Substitutions in a minibinder against a DUF4440 domain-containing protein

The target is a DUF4440 domain-containing protein from Pseudomonas cremoricolorata.

Target sequence: MDTDIKRQLLNLERELLQPQTRRDPRKLDQLLADTFIEFTASGSTCNKPQAINALHSETPNERILENFHLQVLTPDVAVATYRCVQRDEHGAMVTSLRSSVWRLGVVGWQMVFHQGTRVDR

Starting binder sequence: DEEEEEEVDEEDREFFEEMDRIFDRAFDKLAKEGGGNGEAYKIIGQIFARQLRQQYLNRRRSDPDLNKDEFREFIKIELQVFAEVLRSLLES

None of these binders has been made or assayed, and all structures and effects on binding are predictions.

The first mutant changes binder Phe48 to Tyr and Arg59 to Asn. In helix 2, Phe48 rests against target Phe39, Phe113 and Gln115, while Arg59 grazes target Gly43. The mutant ranks far worse than the starting sequence, which remains the working design. No reliable binding mode is predicted. The added hydroxyl may fit poorly among the target's rings, but either substitution could be responsible.

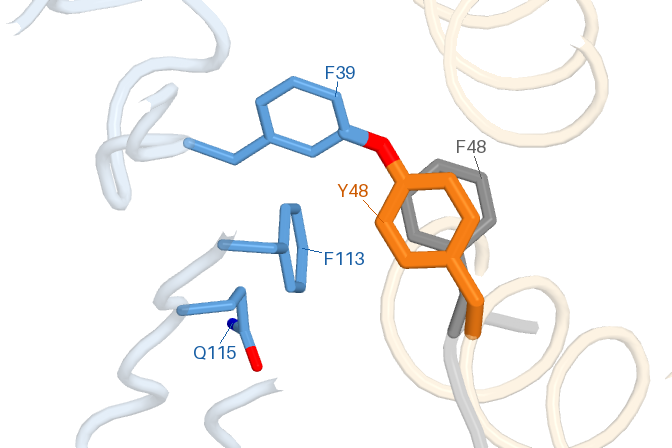
Phe48 to Tyr beside target Phe39, Phe113 and Gln115, with the old side chain gray, the new one orange and target residues blue. Throughout, dashed lines are the polar contacts of just the one model drawn; the text follows the consensus of the predictions, so the two can differ.

Next come Gln54 to Ala and Ser88 to Asn. Gln54 lies against target Thr117 and Val119, and the backbone of Ser88 hydrogen-bonds to target Arg103. This pair ranks worse and is dropped. Asn88 keeps the backbone bond, whereas Ala54 hardly reaches its neighbours, a loss of packing that may contribute.

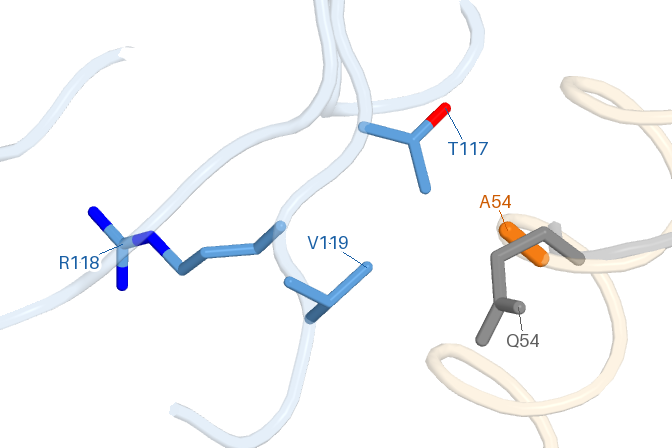
Gln54 to Ala, with target Thr117, Arg118 and Val119.

Ile43 to Pro is paired with Leu89 to Asp. Ile43 contacts target Leu73, and Leu89, in helix 3, meets target Val77, Arg103 and Val112. The result ranks far worse, with no dependable placement on the target. Proline probably disrupts helix 2, and aspartate would bring a charge against the valines.

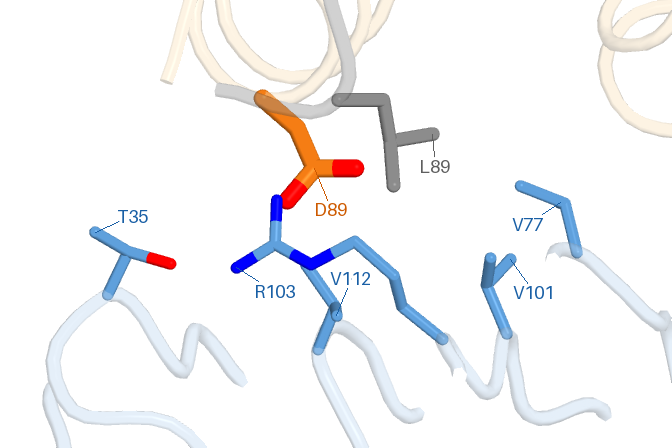
Leu89 to Asp, overlaid on the earlier design's pose, with target Thr35, Val77, Val101, Arg103 and Val112.

Glu78 to Trp replaces a helix 3 residue that leans on target Phe39. It ranks worse. Trp78 adds contact with target Phe113, and both it and binder Gln51 now hydrogen-bond to target Gln115. These gains do not explain the decline.

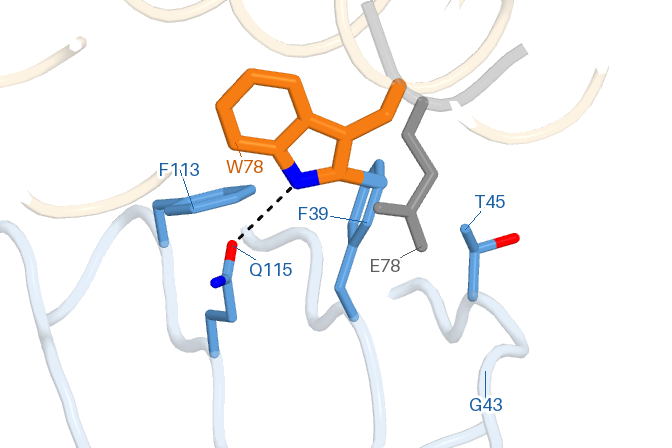
Glu78 to Trp, with target Phe39, Gly43, Thr45, Phe113 and Gln115.

Leu89 to Tyr, made alone, revisits the site beside target Val77, Arg103 and Val112. The mutant ranks far worse than the working design and cannot be placed with confidence. The site seems to favor leucine's size and branched, nonpolar shape.

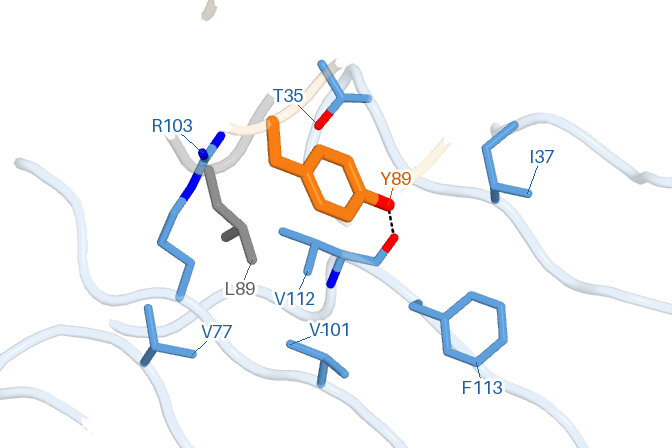
Leu89 to Tyr, with target Thr35, Ile37, Val77, Val101, Arg103, Val112 and Phe113.

Phe82 to Trp enlarges a helix 3 residue that only brushes target Phe39. This too ranks far worse, and the predicted complex is unreliable. The larger ring may crowd the interface or the binder's own core.

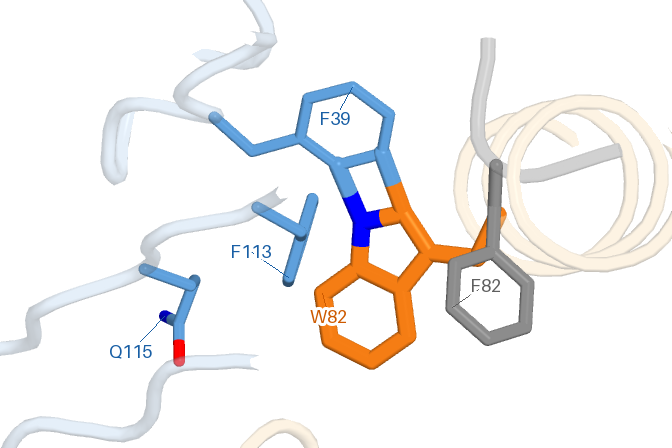
Phe82 to Trp, with target Phe39, Phe113 and Gln115.

Gln51 to His alters a helix 2 residue in contact with target Gln115. The mutant ranks far better and becomes the working design. His51 lies across target Leu97, Arg98, Ser99, Gln115, Gly116 and Thr117, and hydrogen-bonds to Ser99 and Thr117. Its imidazole probably suits these strands because it combines a flat packing face with nitrogens that can pair with polar groups.

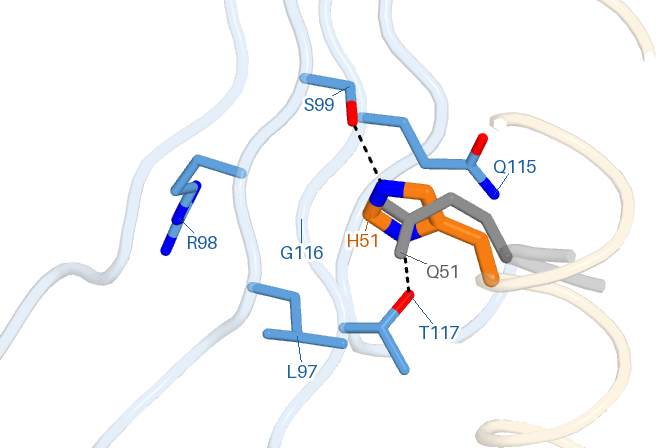
Gln51 to His, with target Leu97, Arg98, Ser99, Gln115, Gly116 and Thr117.

Ala40 to Glu is combined with Leu89 to Met. Ala40 sits against target Leu73, and Leu89 now touches target Val77, Val101, Arg103 and Val112. The combination ranks far worse, leaving no credible bound arrangement. Glutamate may be too large and charged to lie against a leucine, and methionine may fit the other site less snugly.

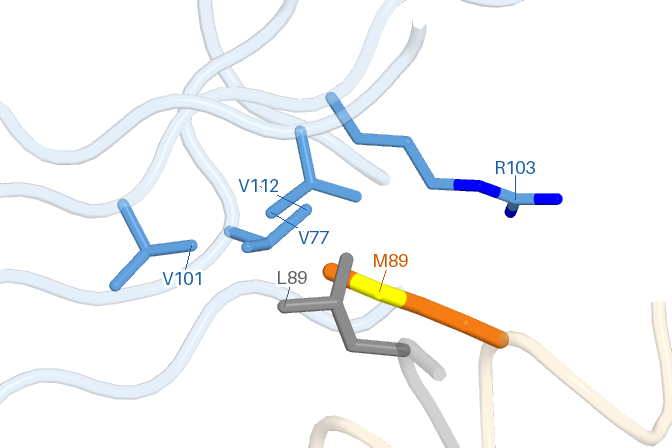
Leu89 to Met, with target Val77, Val101, Arg103 and Val112.

Val85 to Phe enlarges a helix 3 side chain resting on target Ile37. It ranks about the same and is not kept. Phe85 also reaches target Val101, Val112 and Phe113, but binder Phe48, Leu89 and Leu90 lose touch with target Gln115, Val112 and Val77, respectively. The gains and losses may cancel.

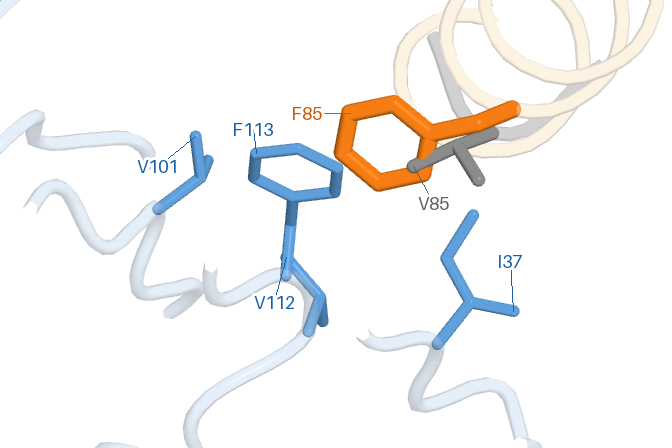
Val85 to Phe, with target Ile37, Val101, Val112 and Phe113.

Another mutant carries Arg50 to Gln, Phe82 to Ser and Ser88 to Asp. In the working design, Arg50 contacts target Leu97, Phe82 meets target Phe39 and Phe113, and Ser88 skims target Arg103. It ranks far worse, without a convincing binding mode. Removing the ring at 82 plausibly leaves a hydrophobic gap, although that substitution is not isolated.

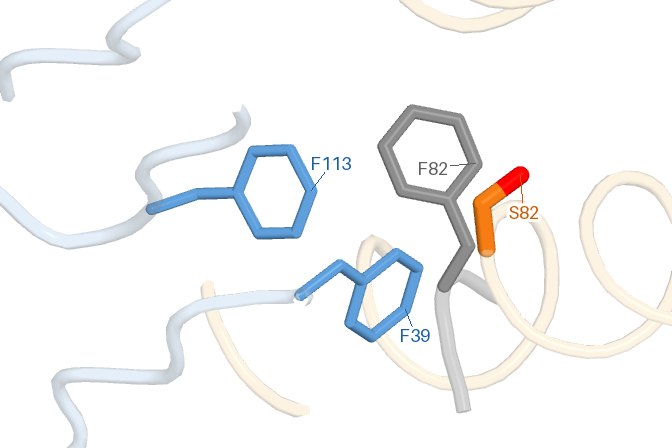
Phe82 to Ser, with target Phe39 and Phe113.

Glu14 to Ala, Glu78 to Gln and Leu90 to Phe are made together. Glu14, in helix 1, has no persistent target contact, while Glu78 touches target Phe39 and Leu90 touches target Val77. The mutant ranks better, and all three substitutions enter the working design. Gln78 and Phe90 keep the same partners. Binder Gln55 gains a hydrogen bond to target Thr117, and binder Phe48 loses contact with target Gln115. The new bond, or a neutral side chain beside Phe39, may help, but no single substitution can be credited.

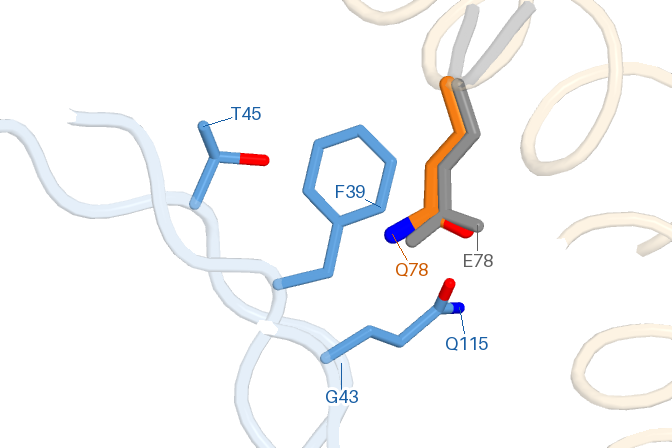
Glu78 to Gln, with target Phe39, Gly43, Thr45 and Gln115.

Phe48 to His exchanges the ring that lies on target Phe39. The ranking is essentially unchanged, so Phe48 stays. His48 preserves that contact and hydrogen-bonds to target Gln115, which may offset the cost of burying a more polar ring.

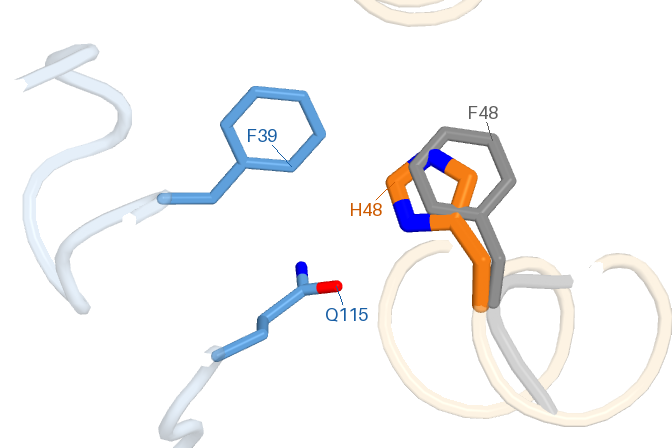
Phe48 to His, with target Phe39 and Gln115.

Asn37 to Phe accompanies Val81 to Gly. Asn37, in a binder loop, is marginally in contact with target Thr74, and Val81 presses on target Phe39. The mutant ranks far worse and has no trustworthy pose. Glycine removes that packing and may weaken helix 3, though the loop substitution could also matter.

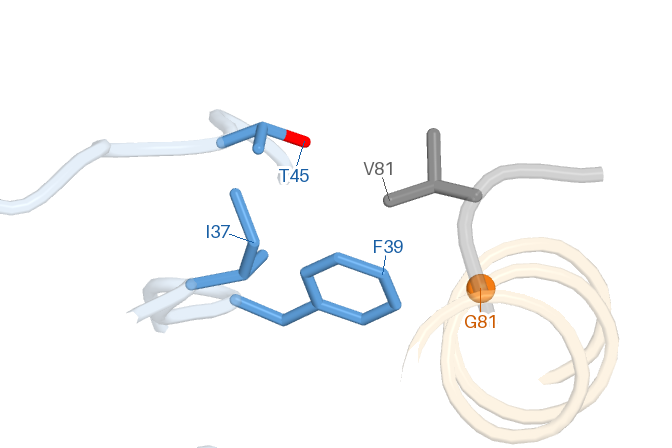
Val81 to Gly, with target Ile37, Phe39 and Thr45.

Phe48 to Val is tested with Asn58 to His. Phe48 contacts target Phe39, and Asn58 hydrogen-bonds to the backbone of target Arg118. Together they rank worse. Val48 touches target Phe113 instead, and His58 lies against Arg118 without the bond. Binder Ile44 picks up target Val79, but binder Gln55 loses both its packing and its bond with target Thr117. The lost ring contact and hydrogen bonds may each contribute.

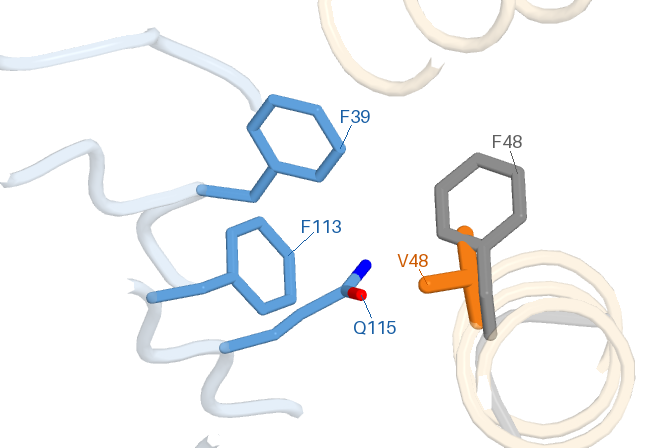
Phe48 to Val, with target Phe39, Phe113 and Gln115.

A further mutant combines His51 to Phe, Leu89 to Arg and Phe90 to Trp. His51 bonds to target Ser99 and Thr117, Leu89 sits among target Val77, Val101, Arg103 and Val112, and Phe90 touches target Val77. It ranks far worse, and its position on the target is uncertain. Phenylalanine cannot make histidine's hydrogen bonds, and Arg89 would put a positive charge near target Arg103, so several causes are plausible.

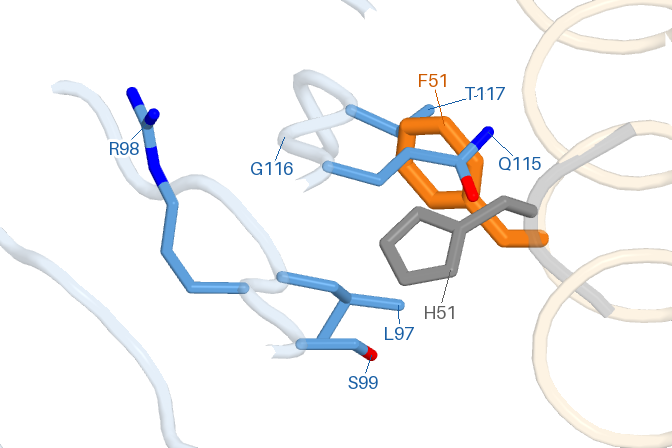
His51 to Phe, overlaid on the earlier design's pose, with target Leu97, Arg98, Ser99, Gln115, Gly116 and Thr117.

Phe16 to Leu is joined by Ile44 to Leu. Phe16, in helix 1, makes no lasting contact with the target, whereas Ile44 meets target Leu73 and Val101. Ranking better, this mutant becomes the working design. Leu44 contacts target Leu73 and Val79, and binder Leu89 no longer touches target Val101. Leucine may fit this hydrophobic patch better, or Leu16 may act through the binder's fold.

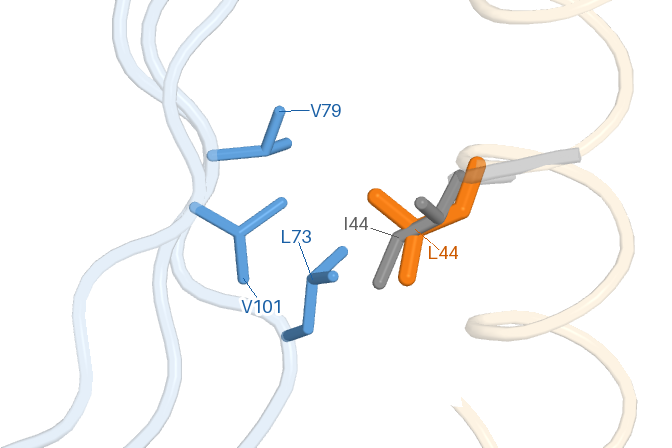
Ile44 to Leu, with target Leu73, Val79 and Val101.

Gln54 to Ala returns with Asn58 to Phe and Ser62 to Lys. Gln54 rests on target Thr117 and Val119, Asn58 bonds to the backbone of target Arg118, and Ser62 has no stable target partner. The mutant ranks level with the working design and is not adopted. Ala54 makes only glancing contacts and Lys62 no steady ones, but Phe58 covers target Arg118, Val119 and Asp120, and binder Arg61 gains packing on Asp120. This may balance the loss of the Asn58 bond, the bond from binder Gln55 to target Thr117, and the contact of binder Arg50 with target Leu97.

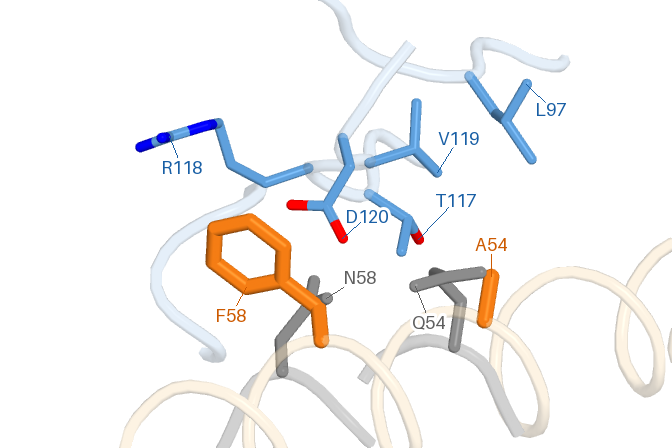
Gln54 to Ala and Asn58 to Phe, with target Leu97, Thr117, Arg118, Val119 and Asp120.

The best design carries Glu14 to Ala, Phe16 to Leu, Ile44 to Leu, Gln51 to His, Glu78 to Gln and Leu90 to Phe. It ranks far better than the start, and its interface is predicted with confidence.

Final binder sequence: DEEEEEEVDEEDRAFLEEMDRIFDRAFDKLAKEGGGNGEAYKILGQIFARHLRQQYLNRRRSDPDLNKDEFREFIKIQLQVFAEVLRSLFES

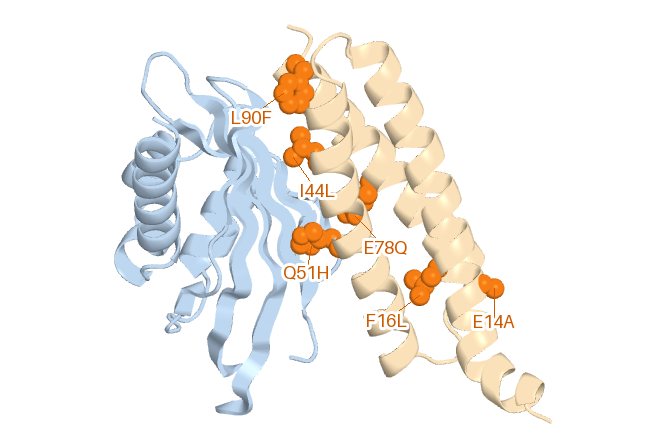
The final complex, with the target pale blue, the binder pale orange and side chains that differ from the start as orange spheres.

The predictions favor a binder that covers the target's strands with closely fitted hydrophobic side chains from helices 2 and 3. Binder Ala40, Ile43, Leu44 and Ile47 cover the patch around target Leu73 and Val79. Binder Phe48, Val81, Phe82 and Val85 cover target Ile37, Phe39 and Phe113, with histidine tolerated at 48 and phenylalanine at 85. Binder Leu89 and Phe90 meet target Val77, and every mutant that replaces Leu89 ranks far worse.

At the polar end, the clearest predicted preference is histidine at binder position 51, bonding to target Ser99 and Thr117. Beside it, binder Gln55 bonds to target Thr117 and Asn58 to the backbone of target Arg118, while binder Arg61 forms a salt bridge with target Asp120.

The predictions argue against tryptophan at binder positions 78 and 82 and tyrosine at 89. Less directly, since the evidence comes from combined substitutions, they disfavor proline or glycine in the contacting helices, charges against the hydrophobic patches and small replacements for the rings at 48 and 82.